How does a small protein grip a surface that mixes positive charges, small hydroxyl groups, exposed backbone and patches of hydrocarbon? That is the problem posed by the strands and loops of this site on a bacterial YdhG-like domain-containing protein.

The target sequence is: MNIINQFIKDKIKEEHQPIFLKFRSLIKAKFPTLKEEMRGGTEKYYGVPVYRHNRIIISVSPTLKGITFSFTDGKQFEDKYKLLEGVGKKSLNLRLSDPKDYKDEILEYYILQAIELDNK

The starting minibinder, 65 residues long, is: QPLPPGTVLDDAEFERAFAEIARDVLAELIREGGASEPSKEDLDFMDDLRDMFRAAPAAFYKPPQ

This is the structural model for those sequences.
Amino acid sequence: MNIINQFIKDKIKEEHQPIFLKFRSLIKAKFPTLKEEMRGGTEKYYGVPVYRHNRIIISVSPTLKGITFSFTDGKQFEDKYKLLEGVGKKSLNLRLSDPKDYKDEILEYYILQAIELDNK
Amino acid sequence: QPLPPGTVLDDAEFERAFAEIARDVLAELIREGGASEPSKEDLDFMDDLRDMFRAAPAAFYKPPQ
């Protein structure tokens, strides 16, 4: 059983699943060298999907309201769309609630910066 | 102990719940990495996890065994 497919079925509300599926399609099409993994799971707690260039640069979590994309180095990003939020030491979050708000262009803009910072 | 969906934790509840989760998750990450101490990647992930847990705490708990 593919653990990411099981995560989608078990943890992401049906109305939010298109957001993550579109993100996965973008990764496969334009960022195929990023490794998709599950991380942080224990016997008591669910893990989350993460995406690795050299290190983990993106983590993804479902919420009742949507999907959160956490960018580990997000505090260092240029944020022309003004969509990043959060209180992490280094990270910032992109939160999408409605699949219509998902745009490949927006995700690409942030993903490219995450990769560039991880290359240093 | 599982939390009901939609649970919102105040700051004290959050710190207690996350401290318990962080101890277990970090220990597992260290074990998987074959080290005696957390790596930079482990600590960065824990920072991400903290924000993710705050936003949706109930989502992280597996059903009781």

Every structure here is predicted, and every effect reflects a model's assessment of the interface, with nothing measured.

What does D51→T do in the binder's second helix, where the aspartate hydrogen-bonds to the backbone of target G88? The predicted effect is neutral, and the starting design remains the current lead. Threonine bonds to target N93 instead, apparently an even trade.

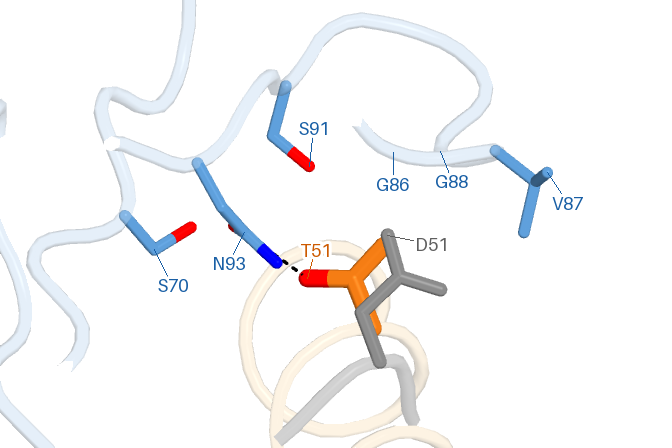
D51→T near target G88 and N93, with the old side chain gray, the new one orange and target residues blue. The close-ups each come from a single predicted structure, whose polar contacts are dashed; the text follows the consensus of the predictions, so the two can differ.

What if D51→T comes with D48→S, replacing a neighboring aspartate that hydrogen-bonds to target T72 and S91? This design is expected to be a stronger binder and becomes the current lead. S48 bonds to target S70, and T51 to target N93. Since D51→T alone made no difference, D48→S seems decisive, though it may need its partner. A small, neutral side chain probably costs less to bury here than a charged one.

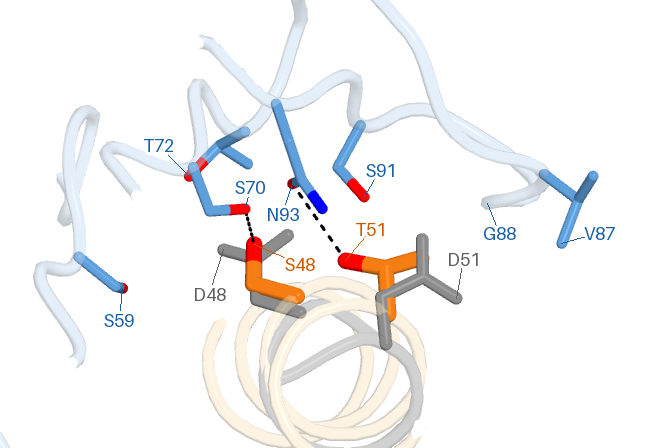
D48→S and D51→T with target S70, T72, S91 and N93.

Does E28→N matter, at a first-helix position that only grazes target G41 and T42? The predicted effect is neutral, so the mutation is dropped. Asparagine stays just as peripheral.

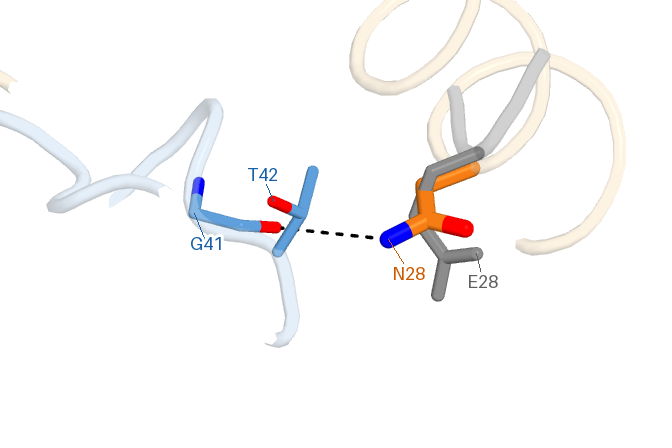
E28→N beside target G41 and T42.

How about S48→T, adding a methyl group to the serine that bonds to target S70? Predicted binding is essentially unchanged, and serine stays. Threonine rests against target T72, perhaps making up for the lost hydrogen bond.

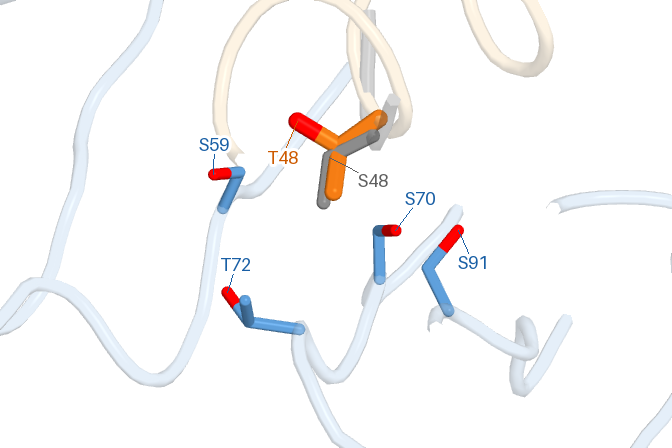
S48→T near target S70 and T72.

What follows from pairing V25→Q with Y61→I? The first-helix valine lies against target G40, and the tyrosine, in the binder's tail loop, against target Y45. The design is expected to be a weaker binder. Isoleucine keeps the Y45 contact, while glutamine adds a hydrogen bond to the backbone of target G41. Burying its polar amide may cost more than that bond returns, but this design alone cannot assign blame.

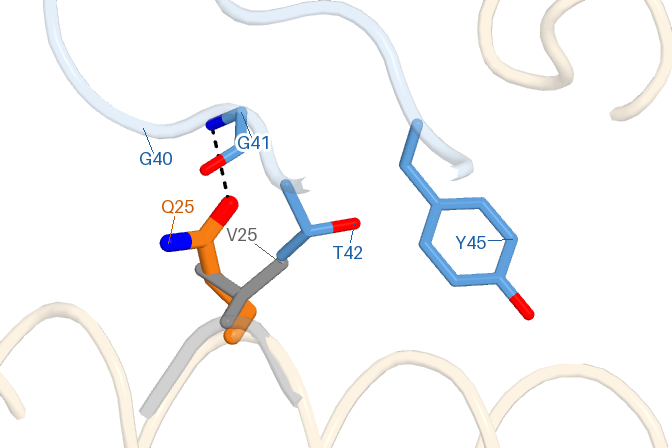
V25→Q beside target G40 and G41.

And V25→S with M52→Q, changing both the valine on target G40 and a second-helix methionine lying across target S59, S61 and S70? The predicted effect is negative. S25 only brushes target T42, while Q52 hydrogen-bonds to target S59 and S61. Losing nonpolar contact at either position could be responsible, and the new bonds evidently do not compensate.

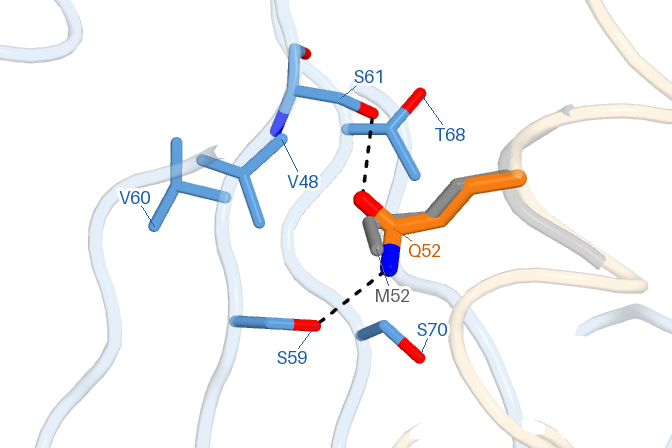
M52→Q among target S59, S61 and S70.

What happens with S48→H and Y61→V, which replace the serine bonded to target S70 and the tyrosine against target Y45? This is expected to be a much weaker binder. Valine still touches Y45, and histidine hydrogen-bonds to target S59, S70 and T72, while binder D44 loses its packing against target K90. The ring may crowd a spot that suits serine or threonine, although the two mutations are not separated.

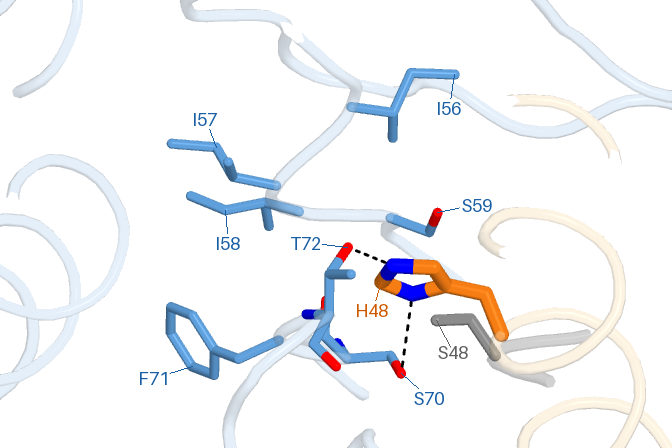
S48→H among target I58, S59, S70, F71 and T72.

What does D47→N change, given that this second-helix aspartate hydrogen-bonds along the target loop from K89 to S91? The predicted effect is neutral, and aspartate is retained. The new residue keeps only a bond from its backbone to target S91. The contacts do not explain why losing the rest costs so little.

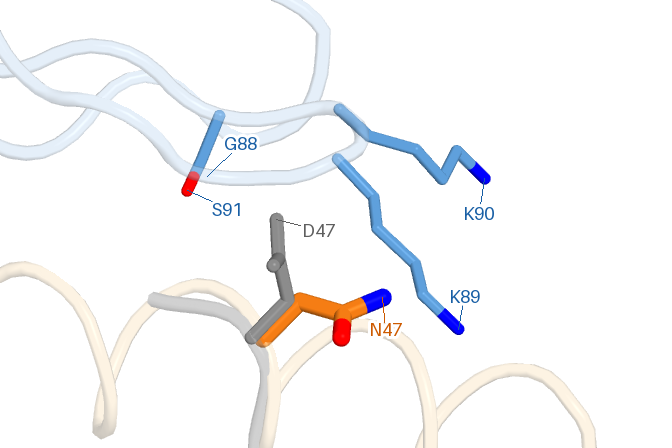
D47→N beside target G88, K89, K90 and S91.

How does L29→G fare, where the first-helix leucine leans on target R39? The design is expected to be a weaker binder. Glycine makes no lasting contact, and a new salt bridge between binder E20 and target K44 does not rescue it. Leucine probably helps by covering the arginine's hydrocarbon stem, and glycine may also loosen the helix.

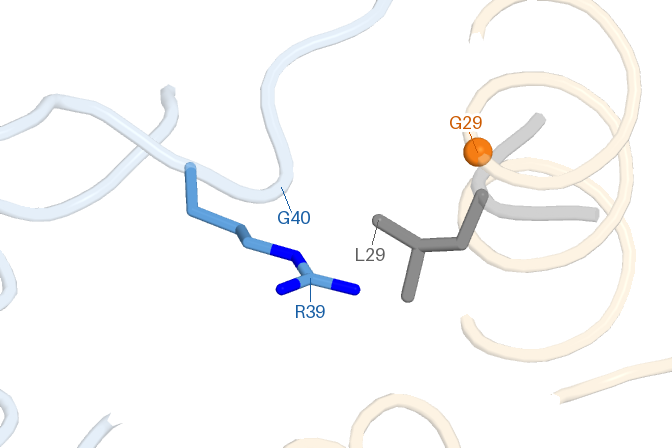
L29→G near target R39 and G40.

What does Y61→I do alone, at the position facing target Y45? The predicted effect is neutral, so tyrosine stays. Isoleucine maintains the contact, suggesting that an aromatic ring is optional here. That points to V25→Q as the likely liability in the earlier pair.

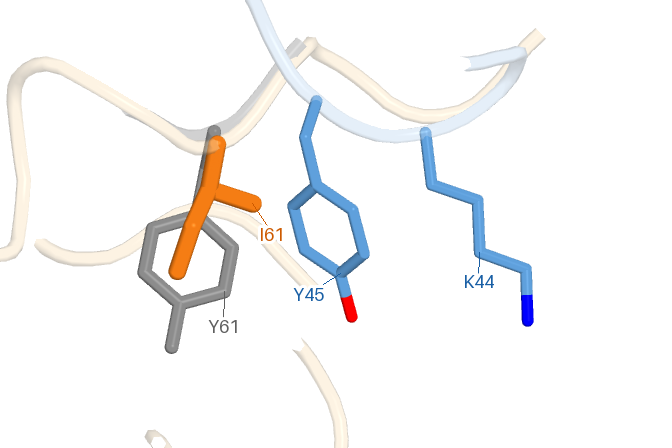
Y61→I beside target K44 and Y45.

What about F45→E, where the second-helix phenylalanine sits among target R39, G40, V48 and V50? The predicted effect is strongly negative. The model can no longer place the binder reliably, so there are no new contacts to interpret. Even with an arginine nearby, a carboxylate is probably a poor substitute for a ring covering nonpolar valines.

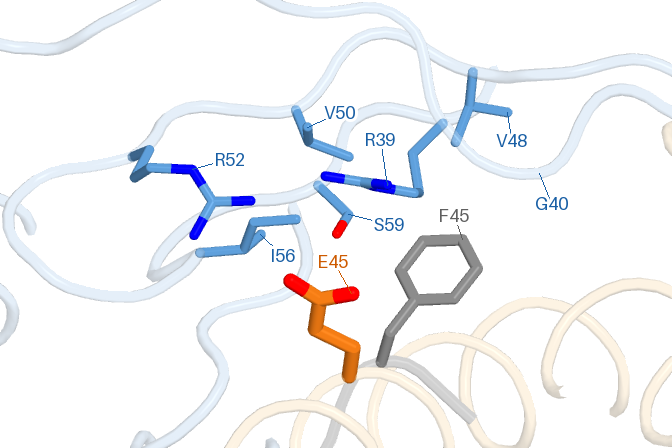
F45→E with target R39, G40, V48 and V50.

How does the tail respond to K62→L? The lysine lies along target K44, Y45 and Y46, hydrogen-bonds to the backbone of target T42, and pairs its own backbone with that of K44. A weaker binder is expected. Leucine preserves the packing and backbone pairing and also reaches target E43, but it cannot make the bond to T42, which plausibly explains the loss.

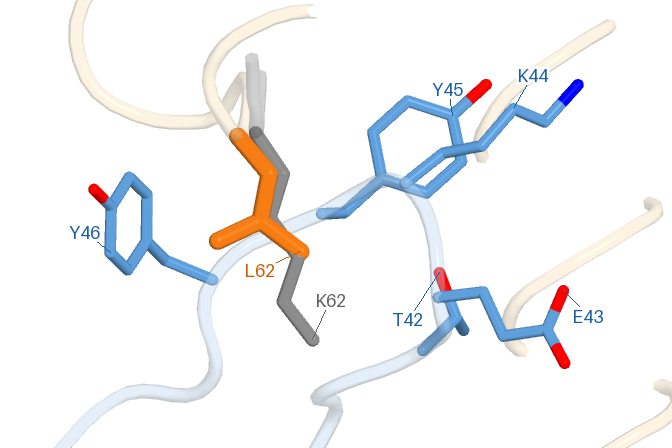
K62→L along target T42, E43, K44, Y45 and Y46.

Does E28→Q make a difference, taking the charge off the glutamate that skims target G41 and T42? Predicted binding holds steady, and the current lead stands. Glutamine settles against T42, but as with asparagine, little seems to depend on this edge position.

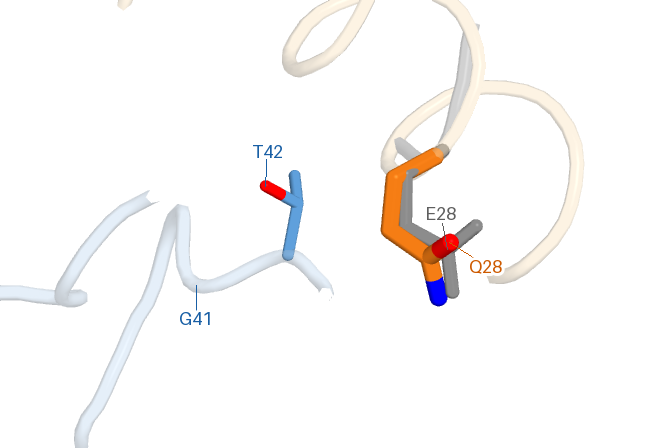
E28→Q beside target G41 and T42.

What comes of I21→F, where the first-helix isoleucine touches target Y45? The predicted effect is positive, and F21 joins S48 and T51 in the current lead. Phenylalanine meets the same tyrosine and gains no new partners. Its broad, flat ring probably fits that aromatic surface better.

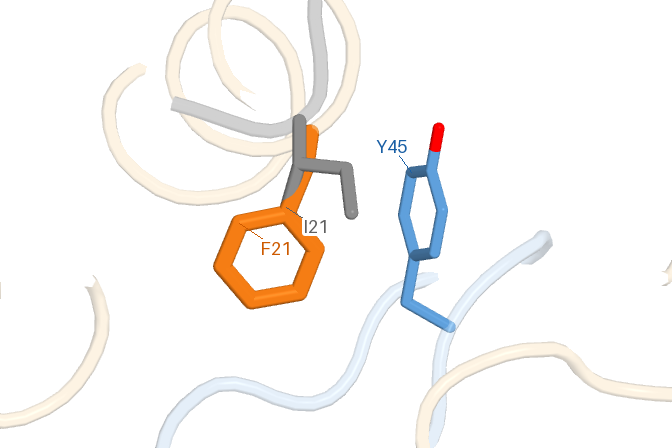
I21→F beside target Y45.

And Y61→P, on the tail residue that also contacts target Y45? This design is expected to be a much weaker binder. Proline touches target Y45 and Y46, but backbone hydrogen bonds from binder A59 to target K11 and from binder F60 to target Y46 disappear, as does the bond from T51 to target N93. Since isoleucine was tolerated, the likely trouble is proline's rigid ring reshaping the tail.

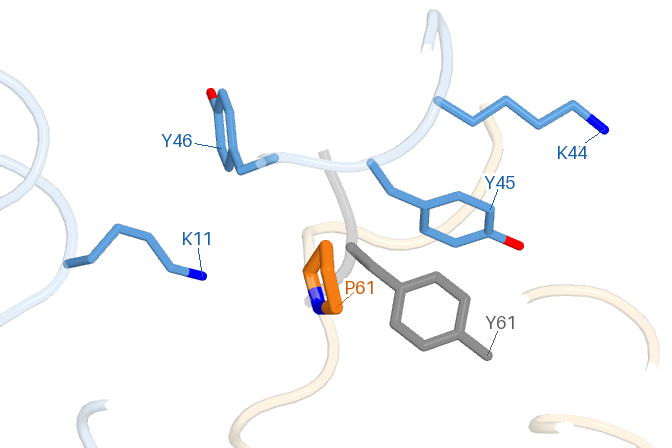
Y61→P with target K11, Y45 and Y46.

What do D10→S and E41→D do together? D10 sits in a loop with no stable target contact, while E41, in the second helix, forms a salt bridge with target R52 and touches target I56. The predicted effect is neutral, and neither mutation is kept. S10 remains unengaged. D41 holds the salt bridge, touches target R55 and bonds to the backbone of I56, so the shorter acid appears to do an equivalent job.

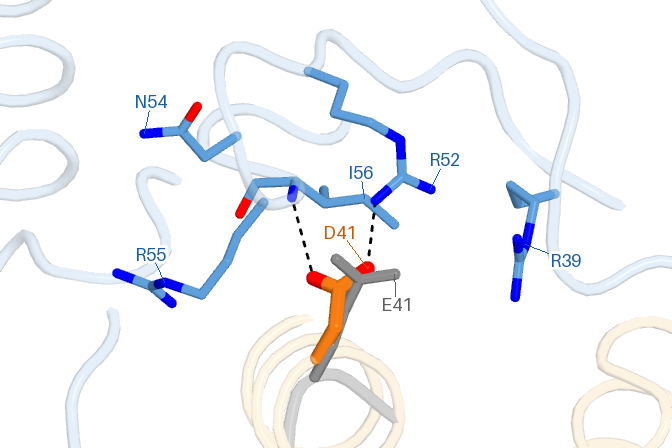
E41→D near target R52, R55 and I56.

The best design overall carries I21→F, D48→S and D51→T. It has a confidently modelled interface and is expected to be a much stronger binder than the start.

Its sequence is: QPLPPGTVLDDAEFERAFAEFARDVLAELIREGGASEPSKEDLDFMDSLRTMFRAAPAAFYKPPQ

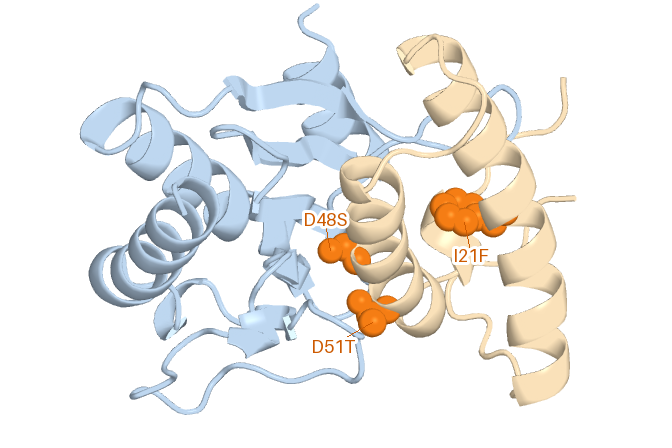
The final complex, with the target pale blue, the binder pale orange and the side chains of I21→F, D48→S and D51→T as orange spheres.

For this target, the predictions favor nonpolar contacts built around binder F45, over target V48 and V50, and an aromatic ring at position 21 against target Y45. Leucine at 29 supports them against target R39. Valine at 25 and methionine at 52 also look worth keeping, though that evidence comes from paired mutations and is weaker for methionine.

Among the polar contacts, they favor a small, neutral hydroxyl side chain at binder position 48, tested alongside T51, and a lysine at 62 that can reach the target's backbone. Positions 28, 41 and 47 tolerate conservative changes, and 61 accepts tyrosine or isoleucine. The predictions argue against an acid at 45, glycine at 29, proline at 61 and probably a bulky ring at 48, and they give no reason to trade nonpolar packing for extra hydrogen bonds.